Designing an antibody against a DUF559 domain

How can a binder cover oily side chains while accommodating the charged ones around them? That is the problem posed by this site on a DUF559 domain-containing protein from Alphaproteobacteria, where leucine, phenylalanine and tryptophan share a surface with arginines and glutamates.

Target sequence: MYPVRRQISPHAARLRRDMTDVERKLWLAVRNRRLNGFKFRRQATVGPFIVDFLCIEARLIVELDGGQHGETADAPRTAYLEARGFRVLRFWNNDVIESFDGVLECIGRALASR

Starting antibody Fv: VH: QVQLQESGPGLVKPSETLSLTCTVSGFSVNDHQWHWVRQAPGKGLEWLGVILVDGSTYYNTPFTSRLTISVDTSKNQFSLKLSSVTAADTAVYYCAREDDLALDHWGQGTLVTVSS VL: EIVLTQSPDFQSVTPKEKVTITCRASQSVVMMLHWYQQKPDQSPKLLIKHASELASGIPSRFSGSGSGTDFTLTINSLEAEDAATYYCQQGFRRPYTFGQGTKLEIK

Modelled complex:
Amino acid sequence: MYPVRRQISPHAARLRRDMTDVERKLWLAVRNRRLNGFKFRRQATVGPFIVDFLCIEARLIVELDGGQHGETADAPRTAYLEARGFRVLRFWNNDVIESFDGVLECIGRALASR
Amino acid sequence: QVQLQESGPGLVKPSETLSLTCTVSGFSVNDHQWHWVRQAPGKGLEWLGVILVDGSTYYNTPFTSRLTISVDTSKNQFSLKLSSVTAADTAVYYCAREDDLALDHWGQGTLVTVSS
Amino acid sequence: EIVLTQSPDFQSVTPKEKVTITCRASQSVVMMLHWYQQKPDQSPKLLIKHASELASGIPSRFSGSGSGTDFTLTINSLEAEDAATYYCQQGFRRPYTFGQGTKLEIK
């Protein structure tokens, strides 16, 4: 369970807005089963974690990263998700902007497997 | 366990069609993307193309007019046809399975020689 | 087309030493960079997927790092059985491509 705050700093609001633009771009491509008929959910809960995009049917999680790496810092989280049978794909926000069709291709291929 | 086995003629005449089949064991051919990769003698690996679960195919640029990849669900196989071959098409041909976006299983490879 | 350039092309290495092989992509492949090992007269074998994730059954002396355009395969404490050619491969944008290979020999 995560705390809910009603007061948001201007810095946090700006960061959330920037992430929302890239997240929205991907959401518009996958919502309503638009990507190969699979259902995605945004900001979904898996155990103690909230993930950016979740497809239960394919047991696929897609994460957008606005910062640098985070792979080693996220290792316990990734291990938790993978232990529950989920695969985790990560993309940097600029990759979504600059290589969107490639990102969708990767997601589509991961959805089709299994 | 997943096993892949290439089969087909080892010798093909110039201008004819090279035809290979990959037999898939331990998994359904319908559940993954399948690739063909080749390696000319003494050279590196060259990606040829892929067939996706939905049947869509994508080929490396030099091969778009000559290459066909297909699936035979009833035999649990996928195949490669490369038309109008020349000596430059002499290579070891590998079939490979895509899992989690990487090529995690490869066949043993089959040498195809293009010669008169 | 994304060109992958490996370095070095060839290296002769003493057992137990640390070996580093690099792969540079001509444009970002995000983390969709994979490493394969190919021993003489054998099929390629997946070592590392997604830049840094060890494939099933691969010894822990192998590791990978990097993202975007610059990637590294490291073999800590090389063993004689590691004599092989190593290839990086990007699976991000079609056509998918391989590096030219790095051949490791054991002294």

All structures and outcomes here come from computation, not experiment. H: and L: mark the antibody's heavy and light chains, and unprefixed residues belong to the target. Numbering runs sequentially along each chain.

1. Would you expect H:E98Y+L:R94K to help the starting design engage the target? Result: No, it is predicted to hinder engagement severely. Originally, H:E98 forms a salt bridge with R109, and L:R94 forms one with E105. The mutant cannot be placed reliably on the target. Tyrosine removes one charge and lysine shortens the reach of the other, so either could be responsible.

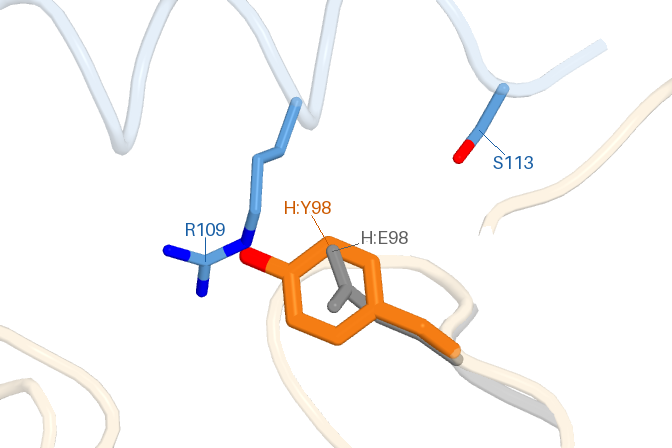
H:E98Y overlaid on the earlier pose near R109 and S113, with the old side chain gray, the new one orange and target residues blue. These views use one predicted model apiece and draw its polar contacts as dashes; only those that persist from model to model count as bonds in the text.

2. Is L:F92Y a predicted gain, loss or neutral change for binding? Result: A large loss. In the third light loop, L:F92 nestles against S99, G102, V103 and C106. Tyrosine yields no dependable pose, suggesting that this snug patch has no room or partner for its hydroxyl.

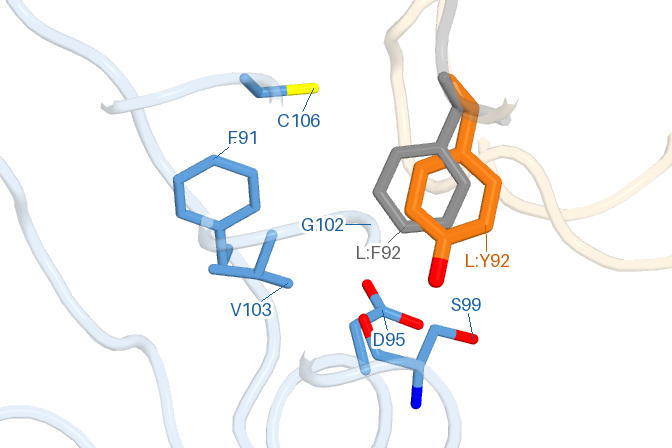
L:F92Y overlaid on the earlier pose near S99, G102, V103 and C106.

3. Is H:Q33E+L:M32I+L:S52N likely to harm binding? Result: Yes, serious harm is predicted. H:Q33 hydrogen-bonds to S113 and the R109 backbone, L:M32 rests on F91 and C106, and L:S52 grazes E71. The mutant's placement is uncertain. Glutamate's loss of a hydrogen-bond donor and isoleucine's branching are plausible causes, but neither is isolated.

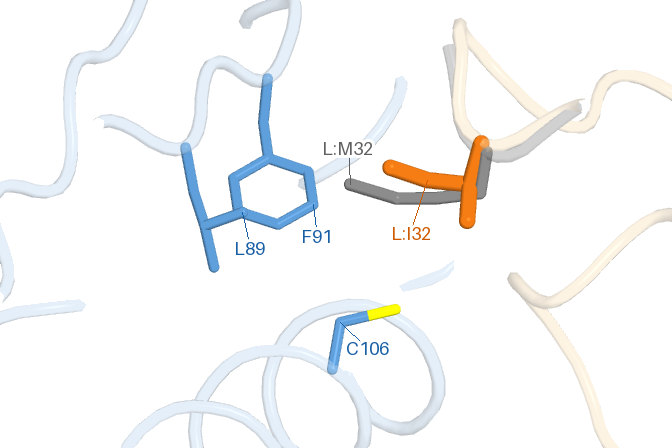
L:M32I overlaid on the earlier pose near L89, F91 and C106.

4. Which better describes H:L52Y, a stronger or a weaker predicted binder than the best design so far? Result: A weaker one. H:L52, in the second heavy loop, only brushes R109, and the mutant has no trustworthy pose. So faint a contact does not explain the loss.

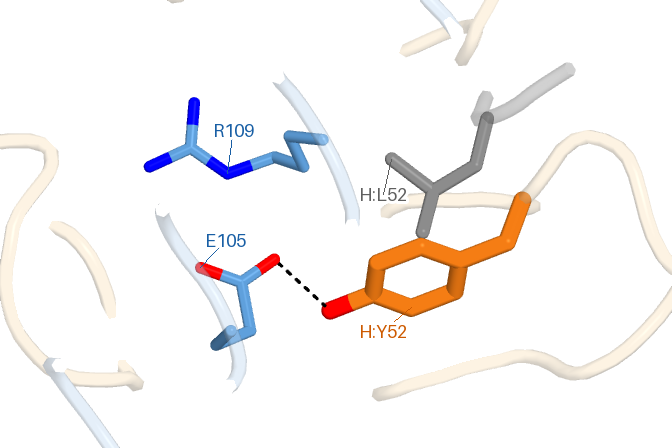
H:L52Y near E105 and R109.

5. Might H:L101A+L:E53D+L:Y96V be expected to bind more poorly? Result: Yes, much poorer binding is expected. H:L101 lies against L89, C106, R109 and A110, while L:Y96 touches and hydrogen-bonds to R109. No clear pose emerges, but the smaller side chains probably forfeit these contacts. Aspartate at L:53 also keeps the negative charge that sits near E82.

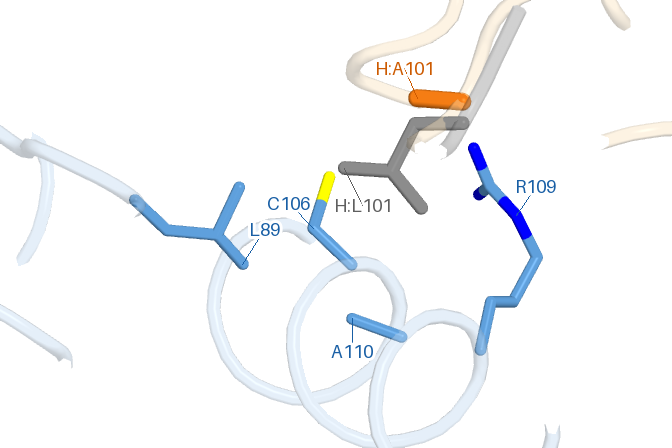
H:L101A overlaid on the earlier pose near L89, C106, R109 and A110.

6. Is L:G91S bad news for binding? Result: Yes, predicted binding suffers greatly. The backbone of L:G91 hydrogen-bonds to R109, and serine leaves the complex poorly defined. It may disturb the loop's geometry in this design, though the contacts do not show how.

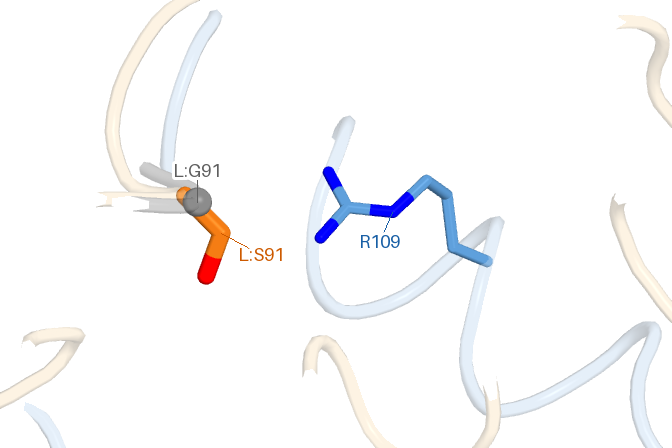
L:G91S overlaid on the earlier pose near R109.

7. Would you expect L:G91W to help engagement? Result: No, it is predicted to hinder it badly. Again no convincing pose appears. A bulky ring could crowd the spot where R109 meets the loop's backbone.

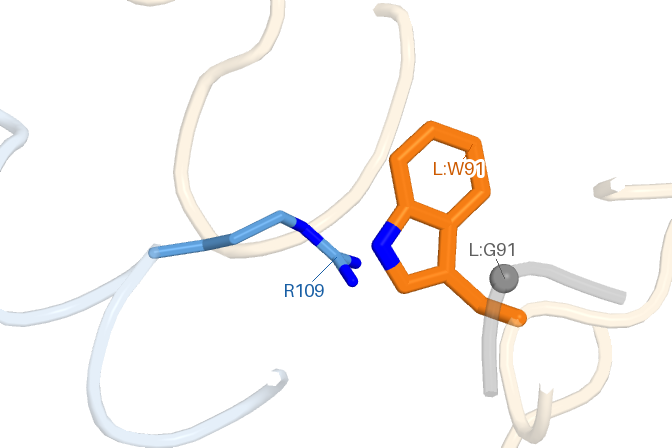
L:G91W overlaid on the earlier pose near R109.

8. Would you label H:L101Y+L:E53R a gain, a loss or neutral? Result: A large predicted loss. The new contacts cannot be assigned. Arginine ought to suit nearby E82, so tyrosine may be fitting poorly into leucine's place by L89 and C106, but the two effects are not separated.

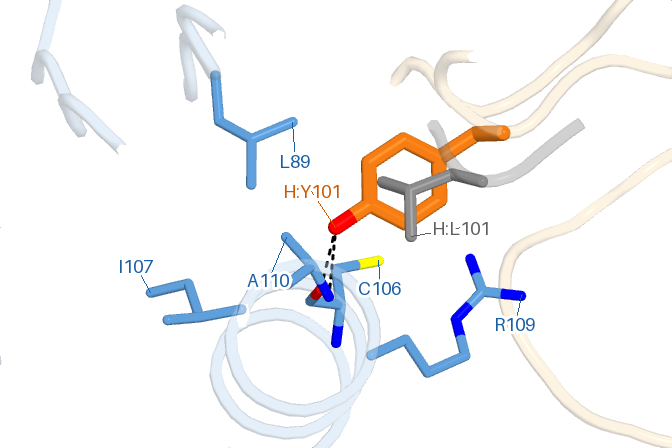
H:L101Y near L89, C106, R109 and A110.

9. Is L:S52T+L:E53Q likely to be harmful? Result: No, it is predicted to be beneficial. In the second light loop, threonine settles against E71, which serine only skims. Glutamine lightly touches E82 and V88 and removes a negative charge beside E82. Better packing, less repulsion or both may account for the gain. Both substitutions are carried forward.

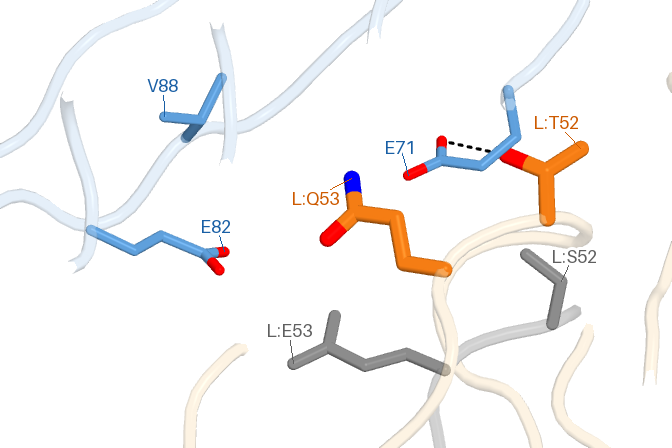
L:S52T+L:E53Q near E71, E82 and V88.

10. Is L:T52S+L:G91N+L:R94P a stronger or a weaker predicted binder than the best design so far? Result: Neither, it is about equivalent. Serine loosens the E71 contact. Proline gives up the E105 salt bridge but also removes a positive charge near R109, and L:M31 gains contact with R90. These effects may cancel. Asparagine keeps the backbone bond to R109, so glycine is not indispensable in this setting. None of the three is kept.

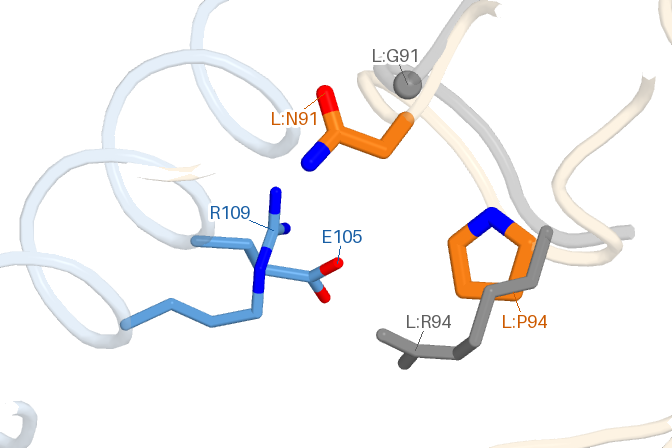
L:G91N+L:R94P near E105 and R109.

11. Might H:D99Y bind more poorly? Result: No, it is expected to bind far better. H:D99, in the third heavy loop, pairs with R114 in the starting design but has no stable partner in the best design so far. Tyrosine lies against R87, and aromatic rings generally suit arginine's flat, charged end. Elsewhere, H:H32 gains a hydrogen bond to S113, while H:D100 comes near the similarly charged E82. The substitution is kept.

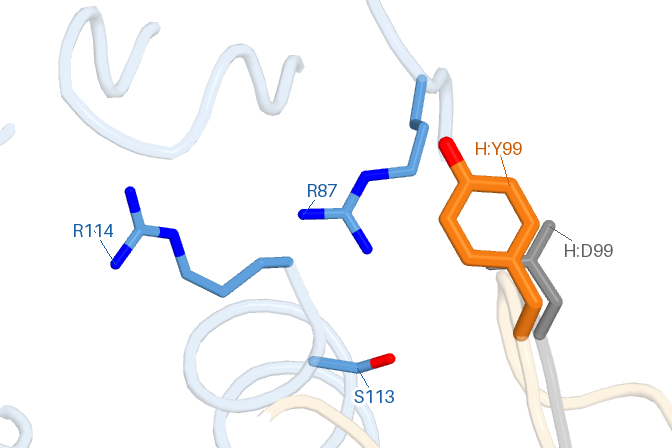
H:D99Y near R87, S113 and R114.

12. Does L:M31P spell trouble for binding? Result: Yes, predicted binding suffers. Methionine, in the first light loop, hardly reaches R90, whereas proline contacts F91 and W92. The S113 hydrogen bond also passes from H:H32 to H:Q33. These contacts do not explain the loss, although proline might strain the loop.

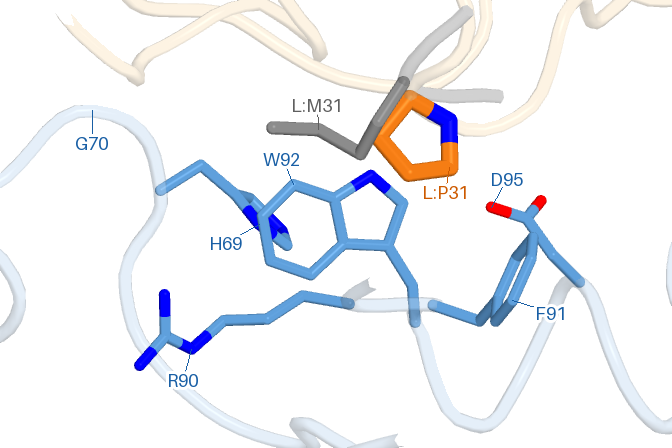
L:M31P near R90, F91 and W92.

13. Would you expect H:H32Y to help engagement? Result: No, modelled engagement seems unaffected. In the first heavy loop, histidine's hydrogen bond to S113 gives way to glancing contacts with S113 and R114, suggesting that this bond matters little. The mutant is set aside.

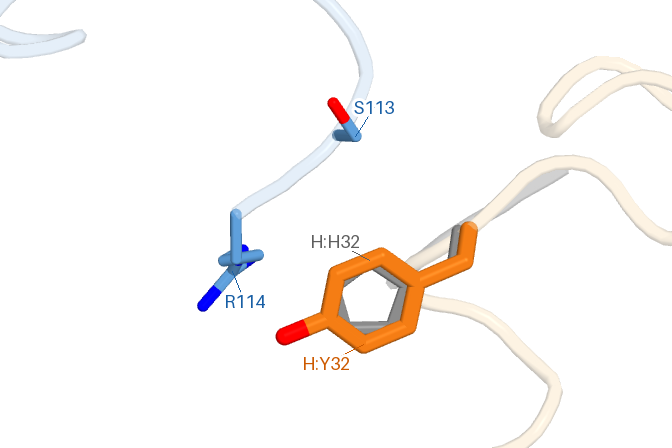
H:H32Y near S113 and R114.

14. Is H:D100G+L:G91Y+L:R93S a gain, a loss or neutral? Result: A large predicted loss. Beforehand, H:D100 leans on R87, L:G91 bonds to R109 and L:R93 forms a salt bridge with D101. The mutant finds no reliable pose. Lost side-chain contacts or crowding by the new ring could each contribute.

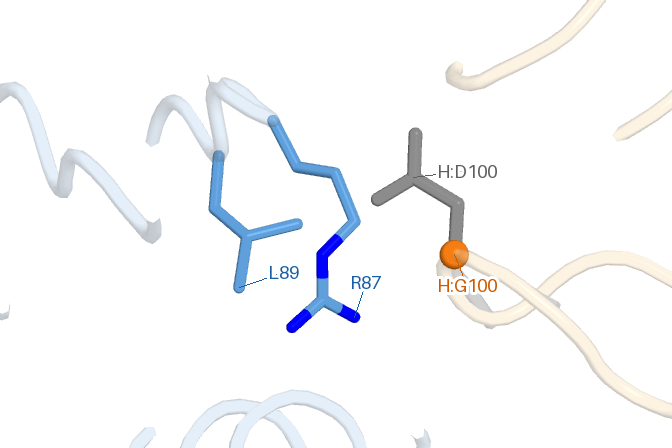
H:D100G overlaid on the earlier pose near R87 and L89.

15. Is H:H32Y+H:D100N+L:R94Y likely to harm binding? Result: No, a benefit is predicted. H:Y32 now rests on R114. H:N100 keeps the R87 contact, sheds the charge near E82 and hydrogen-bonds to the V88 backbone. L:Y94 surrenders the E105 salt bridge but lies against R109 without repelling it. Elsewhere, R109 gains a bond to the L:F92 backbone and loses its links to H:E98 and H:Q33, while H:Q33 and H:V53 engage S113. Since H:H32Y alone is neutral, the gain probably needs at least one of the other two. All three are carried forward.

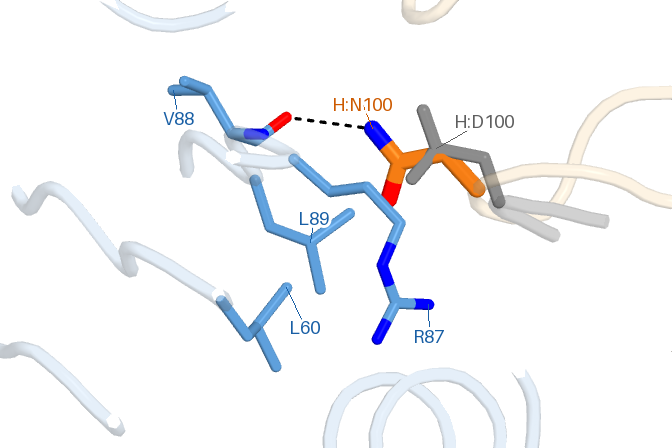
H:D100N near R87, V88 and L89.

16. Which describes H:D31Y, a stronger or a weaker predicted binder? Result: Neither, it is about the same. Tyrosine loses the salt bridge to R114 but preserves the packing and the backbone-to-backbone hydrogen bond, which may matter more. Aspartate stays.

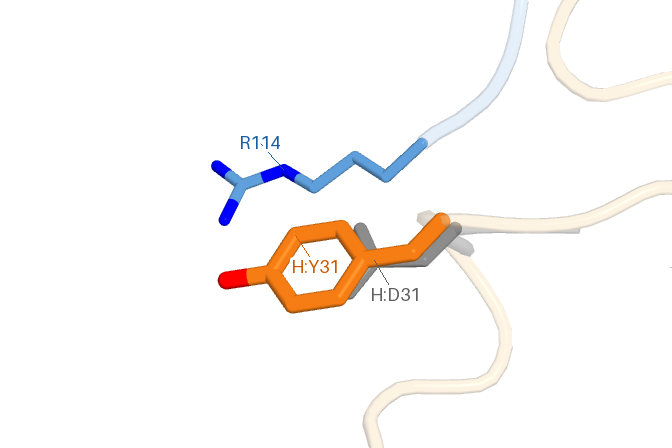
H:D31Y near R114.

17. Might H:Y99W+H:N100V+L:H50Y bind more poorly? Result: Yes, poorer binding is expected. Tryptophan holds R87 but loses R114. Valine touches R87 and L89 but cannot make the side-chain hydrogen bond to V88. L:Y50 presses on L89, which histidine only grazes, and H:L101 loses A110. The added nonpolar contact apparently fails to repay these losses, and the mutant is dropped.

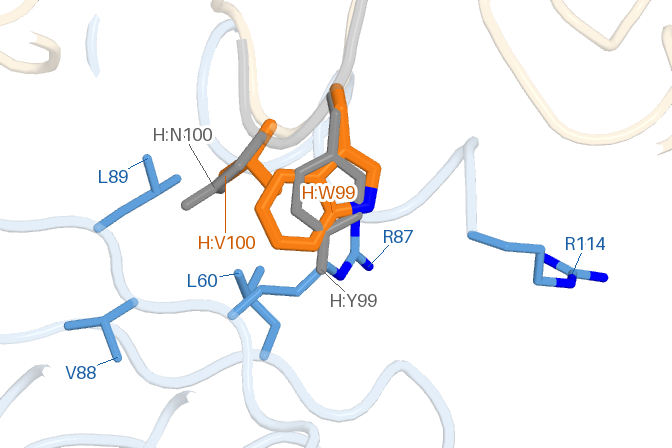
H:Y99W+H:N100V near R87, V88, L89 and R114.

The best design overall is mutant 15, which carries H:H32Y+H:D99Y+H:D100N+L:S52T+L:E53Q+L:R94Y and is predicted to bind far better than the starting design.

Final sequence: VH: QVQLQESGPGLVKPSETLSLTCTVSGFSVNDYQWHWVRQAPGKGLEWLGVILVDGSTYYNTPFTSRLTISVDTSKNQFSLKLSSVTAADTAVYYCAREYNLALDHWGQGTLVTVSS VL: EIVLTQSPDFQSVTPKEKVTITCRASQSVVMMLHWYQQKPDQSPKLLIKHATQLASGIPSRFSGSGSGTDFTLTINSLEAEDAATYYCQQGFRYPYTFGQGTKLEIK

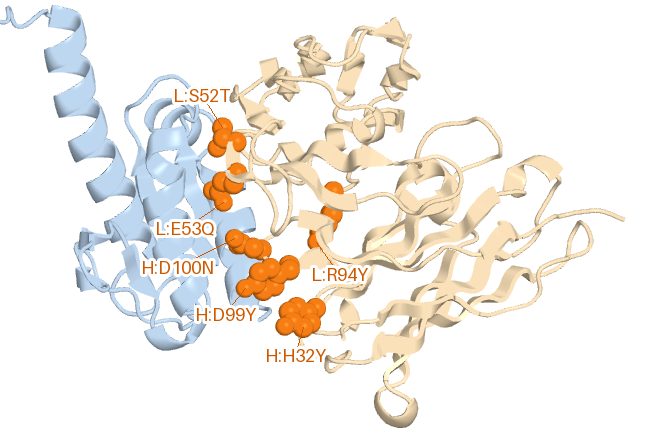
The final complex, with the target pale blue, the binder pale orange and side chains that differ from the start as orange spheres.

What does this target want from a binder? The predictions favor a closely fitted nonpolar core, with leucine at H:101 against L89 and C106, phenylalanine at L:92 against G102 and C106, and L:V30, L:M31 and L:M32 over F91 and W92. They favor tyrosines against the arginines, most clearly at H:99 for R87 and R114, and possibly at L:94 for R109. R109 also makes hydrogen bonds with L:Y96 and the backbone at L:91 and L:92. Near E82, neutral amides at L:53 and H:100 appear preferable to acids, though each is tested only alongside other substitutions.

The predictions argue against tyrosine at L:92 or H:52, proline at L:31, and serine or tryptophan at L:91, where glycine remains the safest choice. Shrinking or enlarging H:L101 also looks risky, on the evidence of combined substitutions.